Q: The target is an ACT domain-containing protein from Azospirillum: MSTLLNTVSTAATPMSAPDARPTAPGRQVAFSLLADADPGTLPRILELVAKRGHVPLSLRSDCIGDSLAIEMKVGDLPQAETDHICRCLSQIPMVARVTVTDVTADSAALLAAAE

The starting nanobody, numbered sequentially along its chain, is: EVQLVESGGGLVQPGGSLRLSCAASGRSISNYVLAWYRQAPGKGRELVAGIPIFFLTAYADSVKGRFTISRDNAKNTLYLQMNSLRPEDTAVYYCAAREPENGEIVNPGEEYFDYWGQGTLVTVSS

Here is the predicted structure of the unmutated complex.
């Protein structure tokens, strides 16, 4: 019993716990960025998201002329965190535009606006 | 200033296929929100499919699995591939476009779009 009480008590509050920021289970968000086709652009964007404790569900980029079109999906993302990330991404010098789409249900977002 | 011109409409039998094109001129639409709408006789205009931006696509439930929206940035053209057509797909089809603003949350309805084509008629009848 003594051994159990020592190890279990300390393990109940691990210091390595993940960031406790609020989540929104099931809410998927797509960040769409128009940016300079610069070698540092994608690394800078991904570093920002990683510092917020997020792993993108998907990432796609294509060159369009001299620009880079980037789409990054993030899951379980509440509105306040979405707004914060959007603002931070917009401040990156290489990034000309950031837009946000709720993609939890693809057709639902477009159909809800049409209603 | 962007101008949109639809083409590819026509008469087709049920179960047939058509591909609609929407050629844009004036400016590149590669970073625009894009959509196809349709209006059946005596009814309001309804969303068929959209590209909220770049690589995302969304579809009305009535067309999922039958219709495919796509964009060719090199040709500055939006497409709607329509397969397994039904009589209820009979309508005038319109393409629509808008350049989003920075920081915008894209949740478009019909009034969101700035640019519209004049439409192309699709008739599905035996």

A: All structures and binding effects here are computed rather than measured.

Q: What does the binder mutation p.Leu56Gln do?

A: Leu56, in CDR2, rests against target Glu71, Thr101 and Val103. The predicted loss is large, and the candidate has no reliable pose. A polar amide probably substitutes poorly for leucine's nonpolar packing.

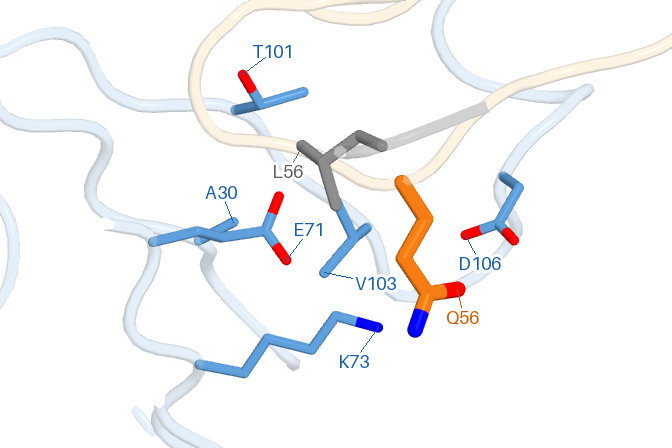
p.Leu56Gln overlaid on the earlier pose, with the old side chain gray, the new one orange, and target residues including Glu71, Thr101 and Val103 blue. Throughout, dashed lines are the polar contacts of just the one model drawn; the discussion ignores those that don't recur across predictions.

Q: And p.Phe54Pro?

A: This CDR2 ring lies against target Ser32, Leu33 and Ala69. A large predicted loss follows, with no dependable placement. Proline removes the ring and constrains the backbone, and either could matter.

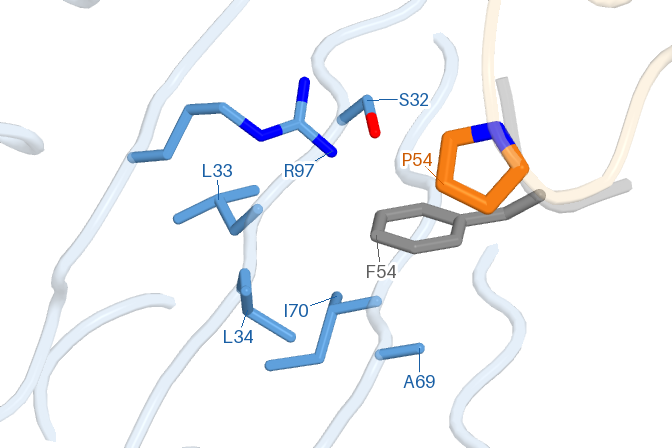
p.Phe54Pro beside target Ser32, Leu33 and Ala69.

Q: What about p.Asn31Ile + p.Pro108Leu?

A: Asn31 in CDR1 contacts target Leu34, and Pro108 in CDR3 contacts target Leu110. The pair brings a large predicted gain and becomes the working design. Ile31 keeps the Leu34 contact and adds a backbone hydrogen bond to target Arg97, while Leu108 only grazes Leu110. Isoleucine may suit its nonpolar neighbour, or removing proline may relax CDR3, but neither mutation is tested alone.

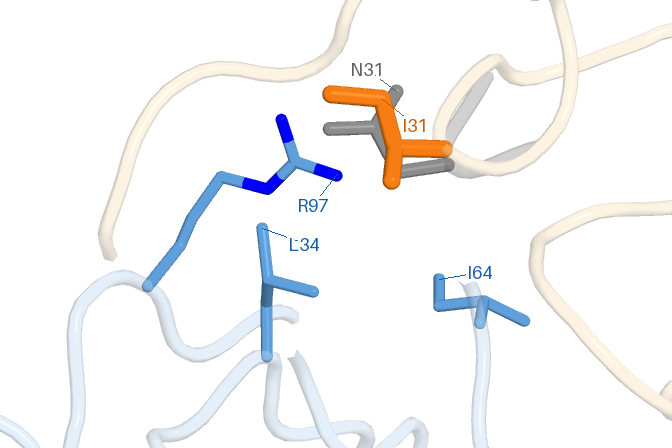
p.Asn31Ile with target Leu34, Ile64 and Arg97.

Q: How does p.Glu101Arg + p.Asn107Arg fare?

A: In CDR3, Glu101 brushes target Arg97, Val98 and Thr99, while Asn107 has no stable partner. This is a predicted gain, and both mutations join the working design. Arg101 remains peripheral, Arg107 just reaches target Leu111 and Glu115, and binder Leu108 settles against that leucine. Attraction to Glu115 may help, though the credit cannot be divided.

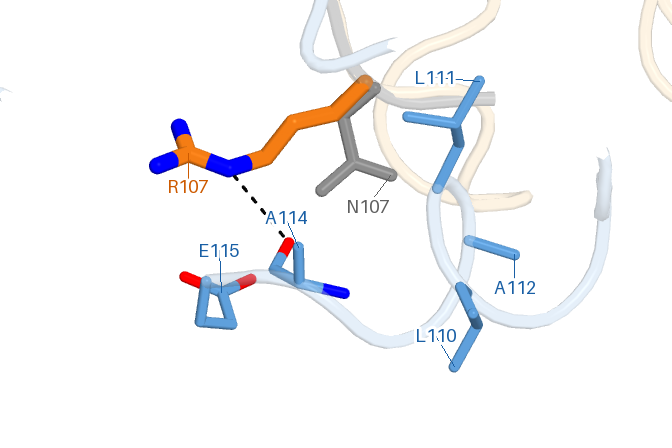
p.Asn107Arg near target Leu111 and Glu115.

Q: What happens with p.Phe54Pro + p.Ile105Asn?

A: Phe54 now touches target Ser32, Leu33, Leu34, Ile64 and Ala69; Ile105 in CDR3 skims target Gln79 and Val100. The result is a large predicted loss. Pro54 retains only a faint Ser32 contact, Asn105 stays marginal, and binder Leu56 loses several partners. The missing ring is the likely cause, given its earlier removal alone.

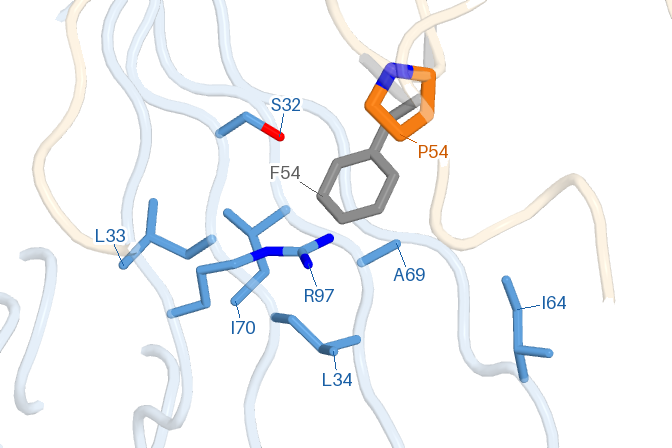
p.Phe54Pro among target Ser32, Leu33, Leu34, Ile64 and Ala69.

Q: And p.Arg101Leu + p.Asn102Phe?

A: Arg101 makes little contact, but Asn102 lies against target Arg97 and hydrogen-bonds to target Ser90 and the Val98 backbone. The candidate shows a large predicted loss and no trustworthy pose. Phenylalanine cannot replace the amide's hydrogen bonds, which may explain it.

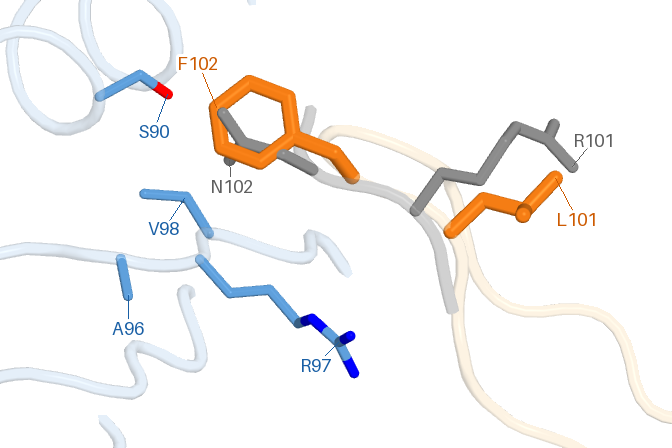
p.Arg101Leu + p.Asn102Phe beside target Ser90, Arg97 and Val98.

Q: What of p.Asn102Leu + p.Arg107Asn?

A: These replace the same amide and the arginine near target Glu115. Again the predicted loss is large, with the pose unresolved. Leucine is close to asparagine in size, which suggests that polarity matters at 102, although reverting 107 may contribute.

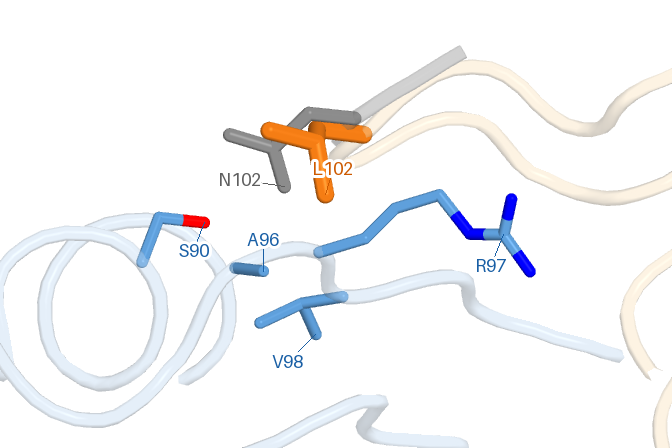
p.Asn102Leu overlaid on the earlier pose near target Ser90, Arg97 and Val98.

Q: How about p.Ser30Ile + p.Ala58Asp?

A: Ser30 in CDR1 meets target Ile64, and Ala58 in CDR2 meets target Ala108. Together the mutations give a large predicted loss. Ile30 adds target Ala69, and Asp58 hydrogen-bonds to the backbone of target Leu110 and Leu111, but binder Ile31 and Phe54 each shed a contact. Burying aspartate's charge may cost more than its bonds repay.

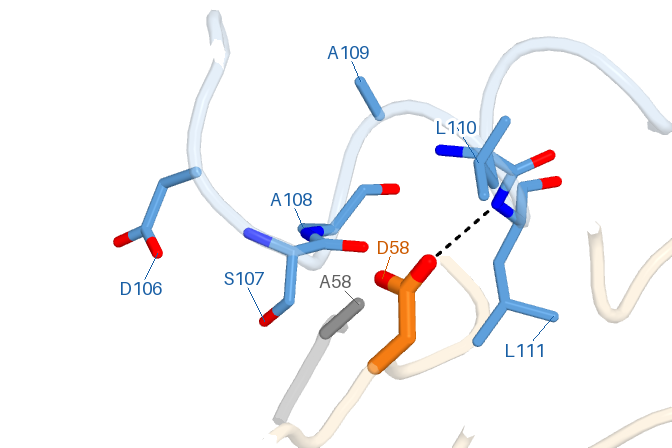
p.Ala58Asp with target Ser107, Ala108, Leu110 and Leu111.

Q: What does p.Ile53Gln + p.Tyr112Lys do?

A: Ile53 in CDR2 touches target Ser32; Tyr112 in CDR3 has no lasting contact. A loss is predicted. The backbones of Gln53 and Phe54 bond to target Glu71 and Lys112 stays free, but the pose shifts. Binder Ser30 and Ile31 lose their contacts, which may outweigh the new bonds.

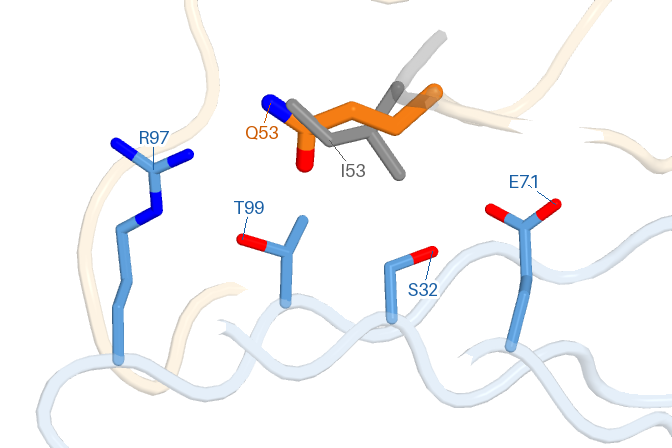
p.Ile53Gln near target Ser32 and Glu71.

Q: And p.Arg101Trp + p.Asn102Tyr?

A: Arg101 sits at the interface edge, while Asn102 links target Ser90 and Val98. This pair produces a large predicted loss, and no convincing pose emerges. Tyrosine can hydrogen-bond, but probably not from where the short amide does, and tryptophan adds further bulk.

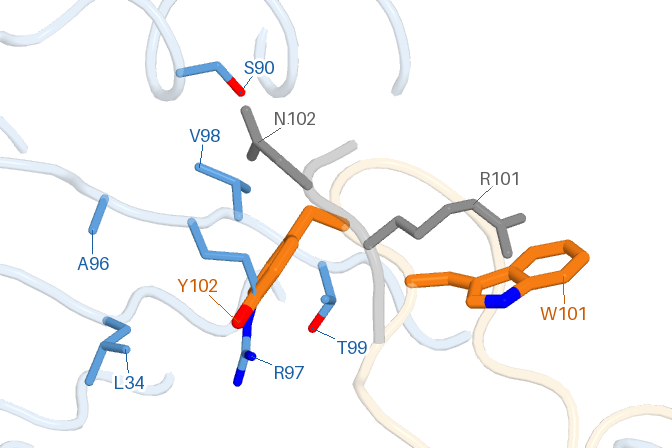
p.Arg101Trp + p.Asn102Tyr overlaid on the earlier pose by target Ser90, Arg97 and Val98.

Q: What comes of p.Ile105Arg + p.Tyr112Arg?

A: Ile105 lightly touches target Gln79 and Val100, and Tyr112 has no regular partner. The outcome is a predicted loss. Arg105 leans on Gln79, Arg112 stays unengaged, and binder Leu108 trades target Leu111 for Leu110. These contacts do not clearly explain the loss.

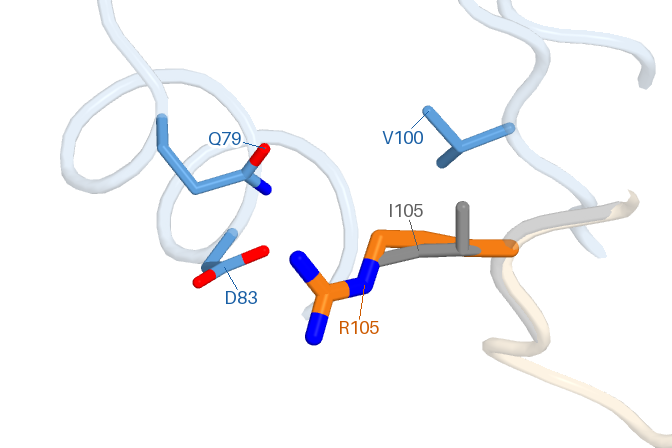
p.Ile105Arg with target Gln79, Asp83 and Val100.

Q: How does p.Arg107Tyr + p.Gly109Ala compare?

A: In CDR3, Arg107 grazes target Leu111 and Glu115, and Gly109 grazes target Leu111 and Ala112. Predicted binding is about unchanged, so the working design stays. Tyr107 brushes Leu111 and Ala109 rests on Ala112. This edge seems tolerant, unless the two effects cancel.

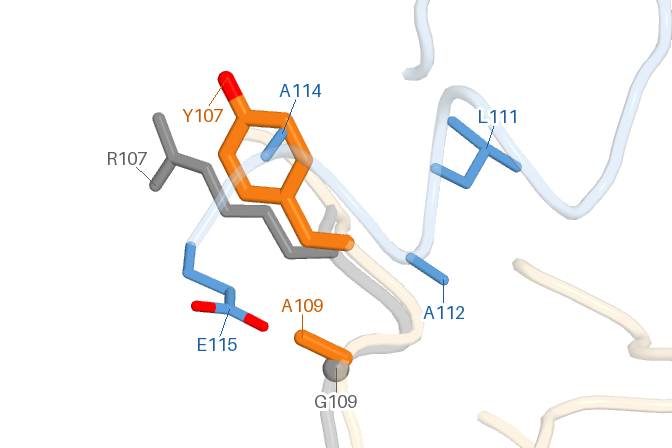
p.Arg107Tyr + p.Gly109Ala beside target Leu111, Ala112 and Glu115.

Q: And p.Ser30Glu + p.Val106Trp?

A: Ser30 contacts target Ile64; Val106 in CDR3 sits against target Thr99 and pairs backbones with target Val100. A large loss is predicted, with no reliable pose. Tryptophan could disrupt that pairing, or glutamate could sit badly beside nonpolar Ile64.

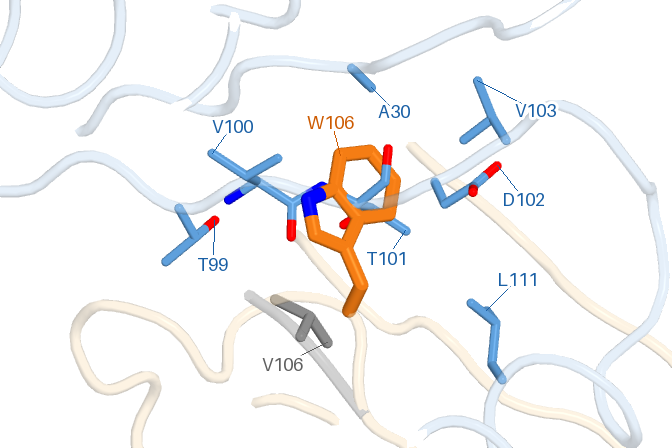
p.Val106Trp overlaid on the earlier pose near target Thr99 and Val100.

Q: What about p.Glu99Asp?

A: Glu99 in CDR3 forms a salt bridge with target Arg97. Shortening it causes a large predicted loss and leaves the placement uncertain. Aspartate keeps the charge but is one methylene shorter, so reach probably matters.

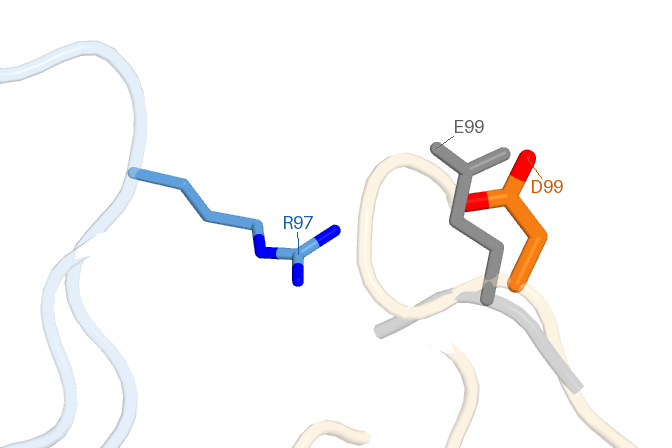
p.Glu99Asp overlaid on the earlier pose beside target Arg97.

Q: And p.Gly109Lys?

A: Gly109 only skims target Leu111 and Ala112. The prediction is essentially level, and the mutation is not kept. Lys109 lies against Ala112, presumably with room to leave its charge in water.

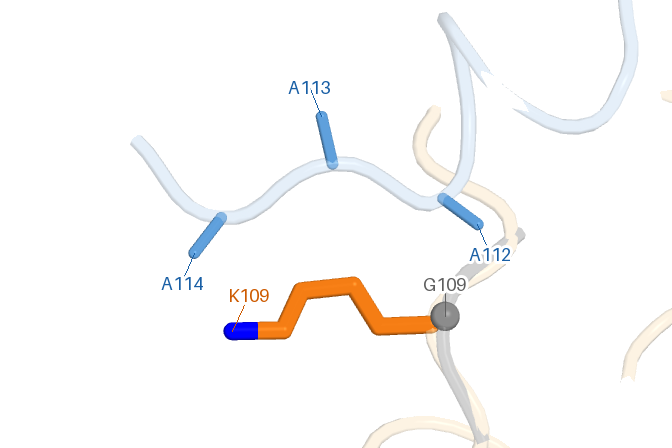
p.Gly109Lys with target Ala112, Ala113 and Ala114.

Q: What happens with p.Pro52Leu + p.Tyr59Arg?

A: In CDR2, Pro52 contacts target Thr101, and Tyr59 shares a backbone hydrogen bond with target Ala108. The candidate suffers a large predicted loss. Both interactions survive and Leu52 adds target Leu111, but binder Leu56 parts from target Ala30, Thr101 and Val103. Proline may hold the loop in shape, though Arg59 could share the blame.

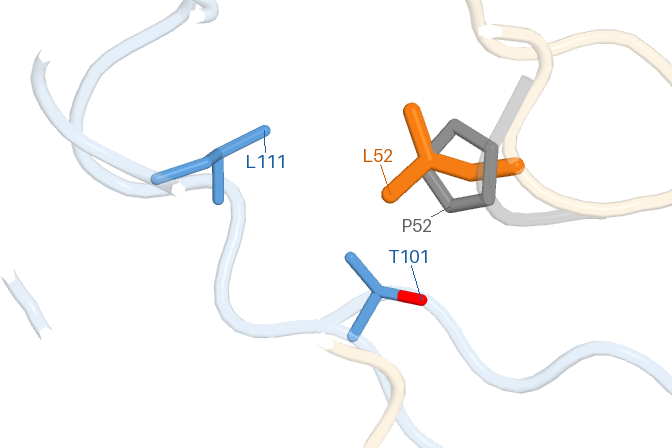
p.Pro52Leu near target Thr101 and Leu111.

Q: How about p.Ile31Asn + p.Phe54Pro?

A: Ile31 touches target Leu34 and bonds to target Arg97, while Phe54 covers the patch around target Ser32. Here too the predicted loss is large. Both replacements make only glancing contact, and binder Ser30 and Leu56 lose packing. Proline at 54 could be enough to explain it.

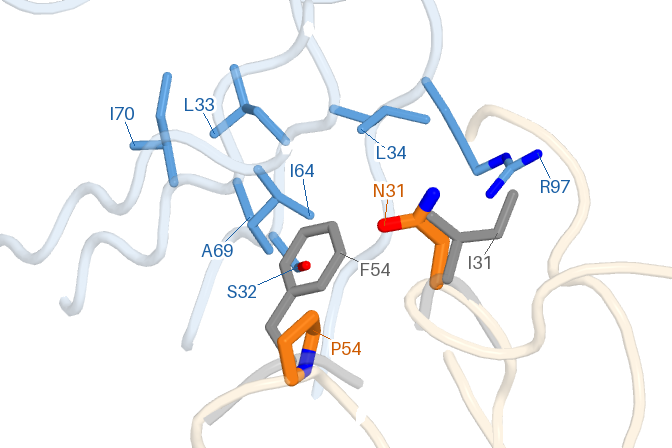
p.Ile31Asn + p.Phe54Pro among target Ser32, Leu34 and Arg97.

Q: What does p.Ile53Gly do?

A: Ile53 rests on target Ser32. Removing its side chain yields a predicted gain, and the mutation enters the working design. Gly53 hardly touches the target, but the backbones of binder Phe54, Phe55 and Leu56 now hydrogen-bond to target Glu71. Some packing is lost, including binder Ile31 against target Leu34. Glycine's flexibility probably lets the loop turn its backbone amides toward the carboxylate.

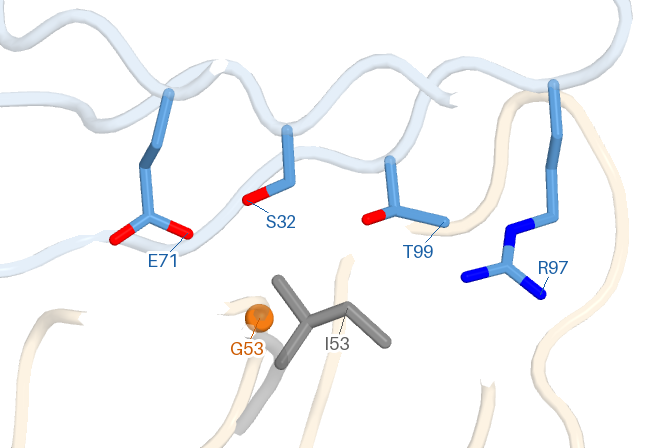
p.Ile53Gly beside target Ser32 and Glu71.

Q: Which candidate ranks highest overall?

A: The one carrying p.Asn31Ile + p.Ile53Gly + p.Glu101Arg + p.Asn107Arg + p.Pro108Leu, with a large predicted gain over the start and a confidently modelled interface. Its sequence is: EVQLVESGGGLVQPGGSLRLSCAASGRSISIYVLAWYRQAPGKGRELVAGIPGFFLTAYADSVKGRFTISRDNAKNTLYLQMNSLRPEDTAVYYCAAREPRNGEIVRLGEEYFDYWGQGTLVTVSS

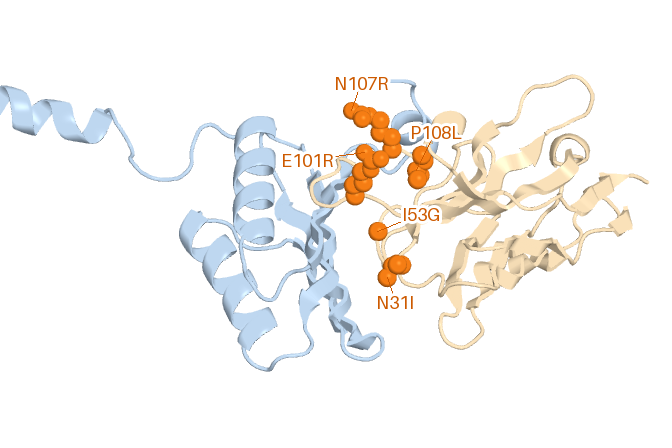
The whole final complex, with the target pale blue, the binder pale orange and side chains that differ from the start as orange spheres.

Q: What does this target want from a binder?

A: The predictions favor a CDR2 that lays nonpolar side chains across the target's strands: an aromatic ring at 54 and leucine at 56, alongside Phe55, which is never varied. They prefer glycine at 53, apparently so the backbone can engage target Glu71. In CDR3 they favor glutamate at 99 to reach target Arg97, a small amide at 102, and backbone pairing from Gly103, Glu104 and Val106 to target Val98 and Val100.

Binder Ile31, Leu108, Arg101 and Arg107 are supported only in pairs, and position 109 accepts some variety. The predictions argue against proline at 54, glutamine at 56 and aspartate at 99. On the weaker evidence of paired mutations, they also discourage nonpolar or aromatic residues at 102, bulk at 52 or 106, and negative charge at 30 or 58.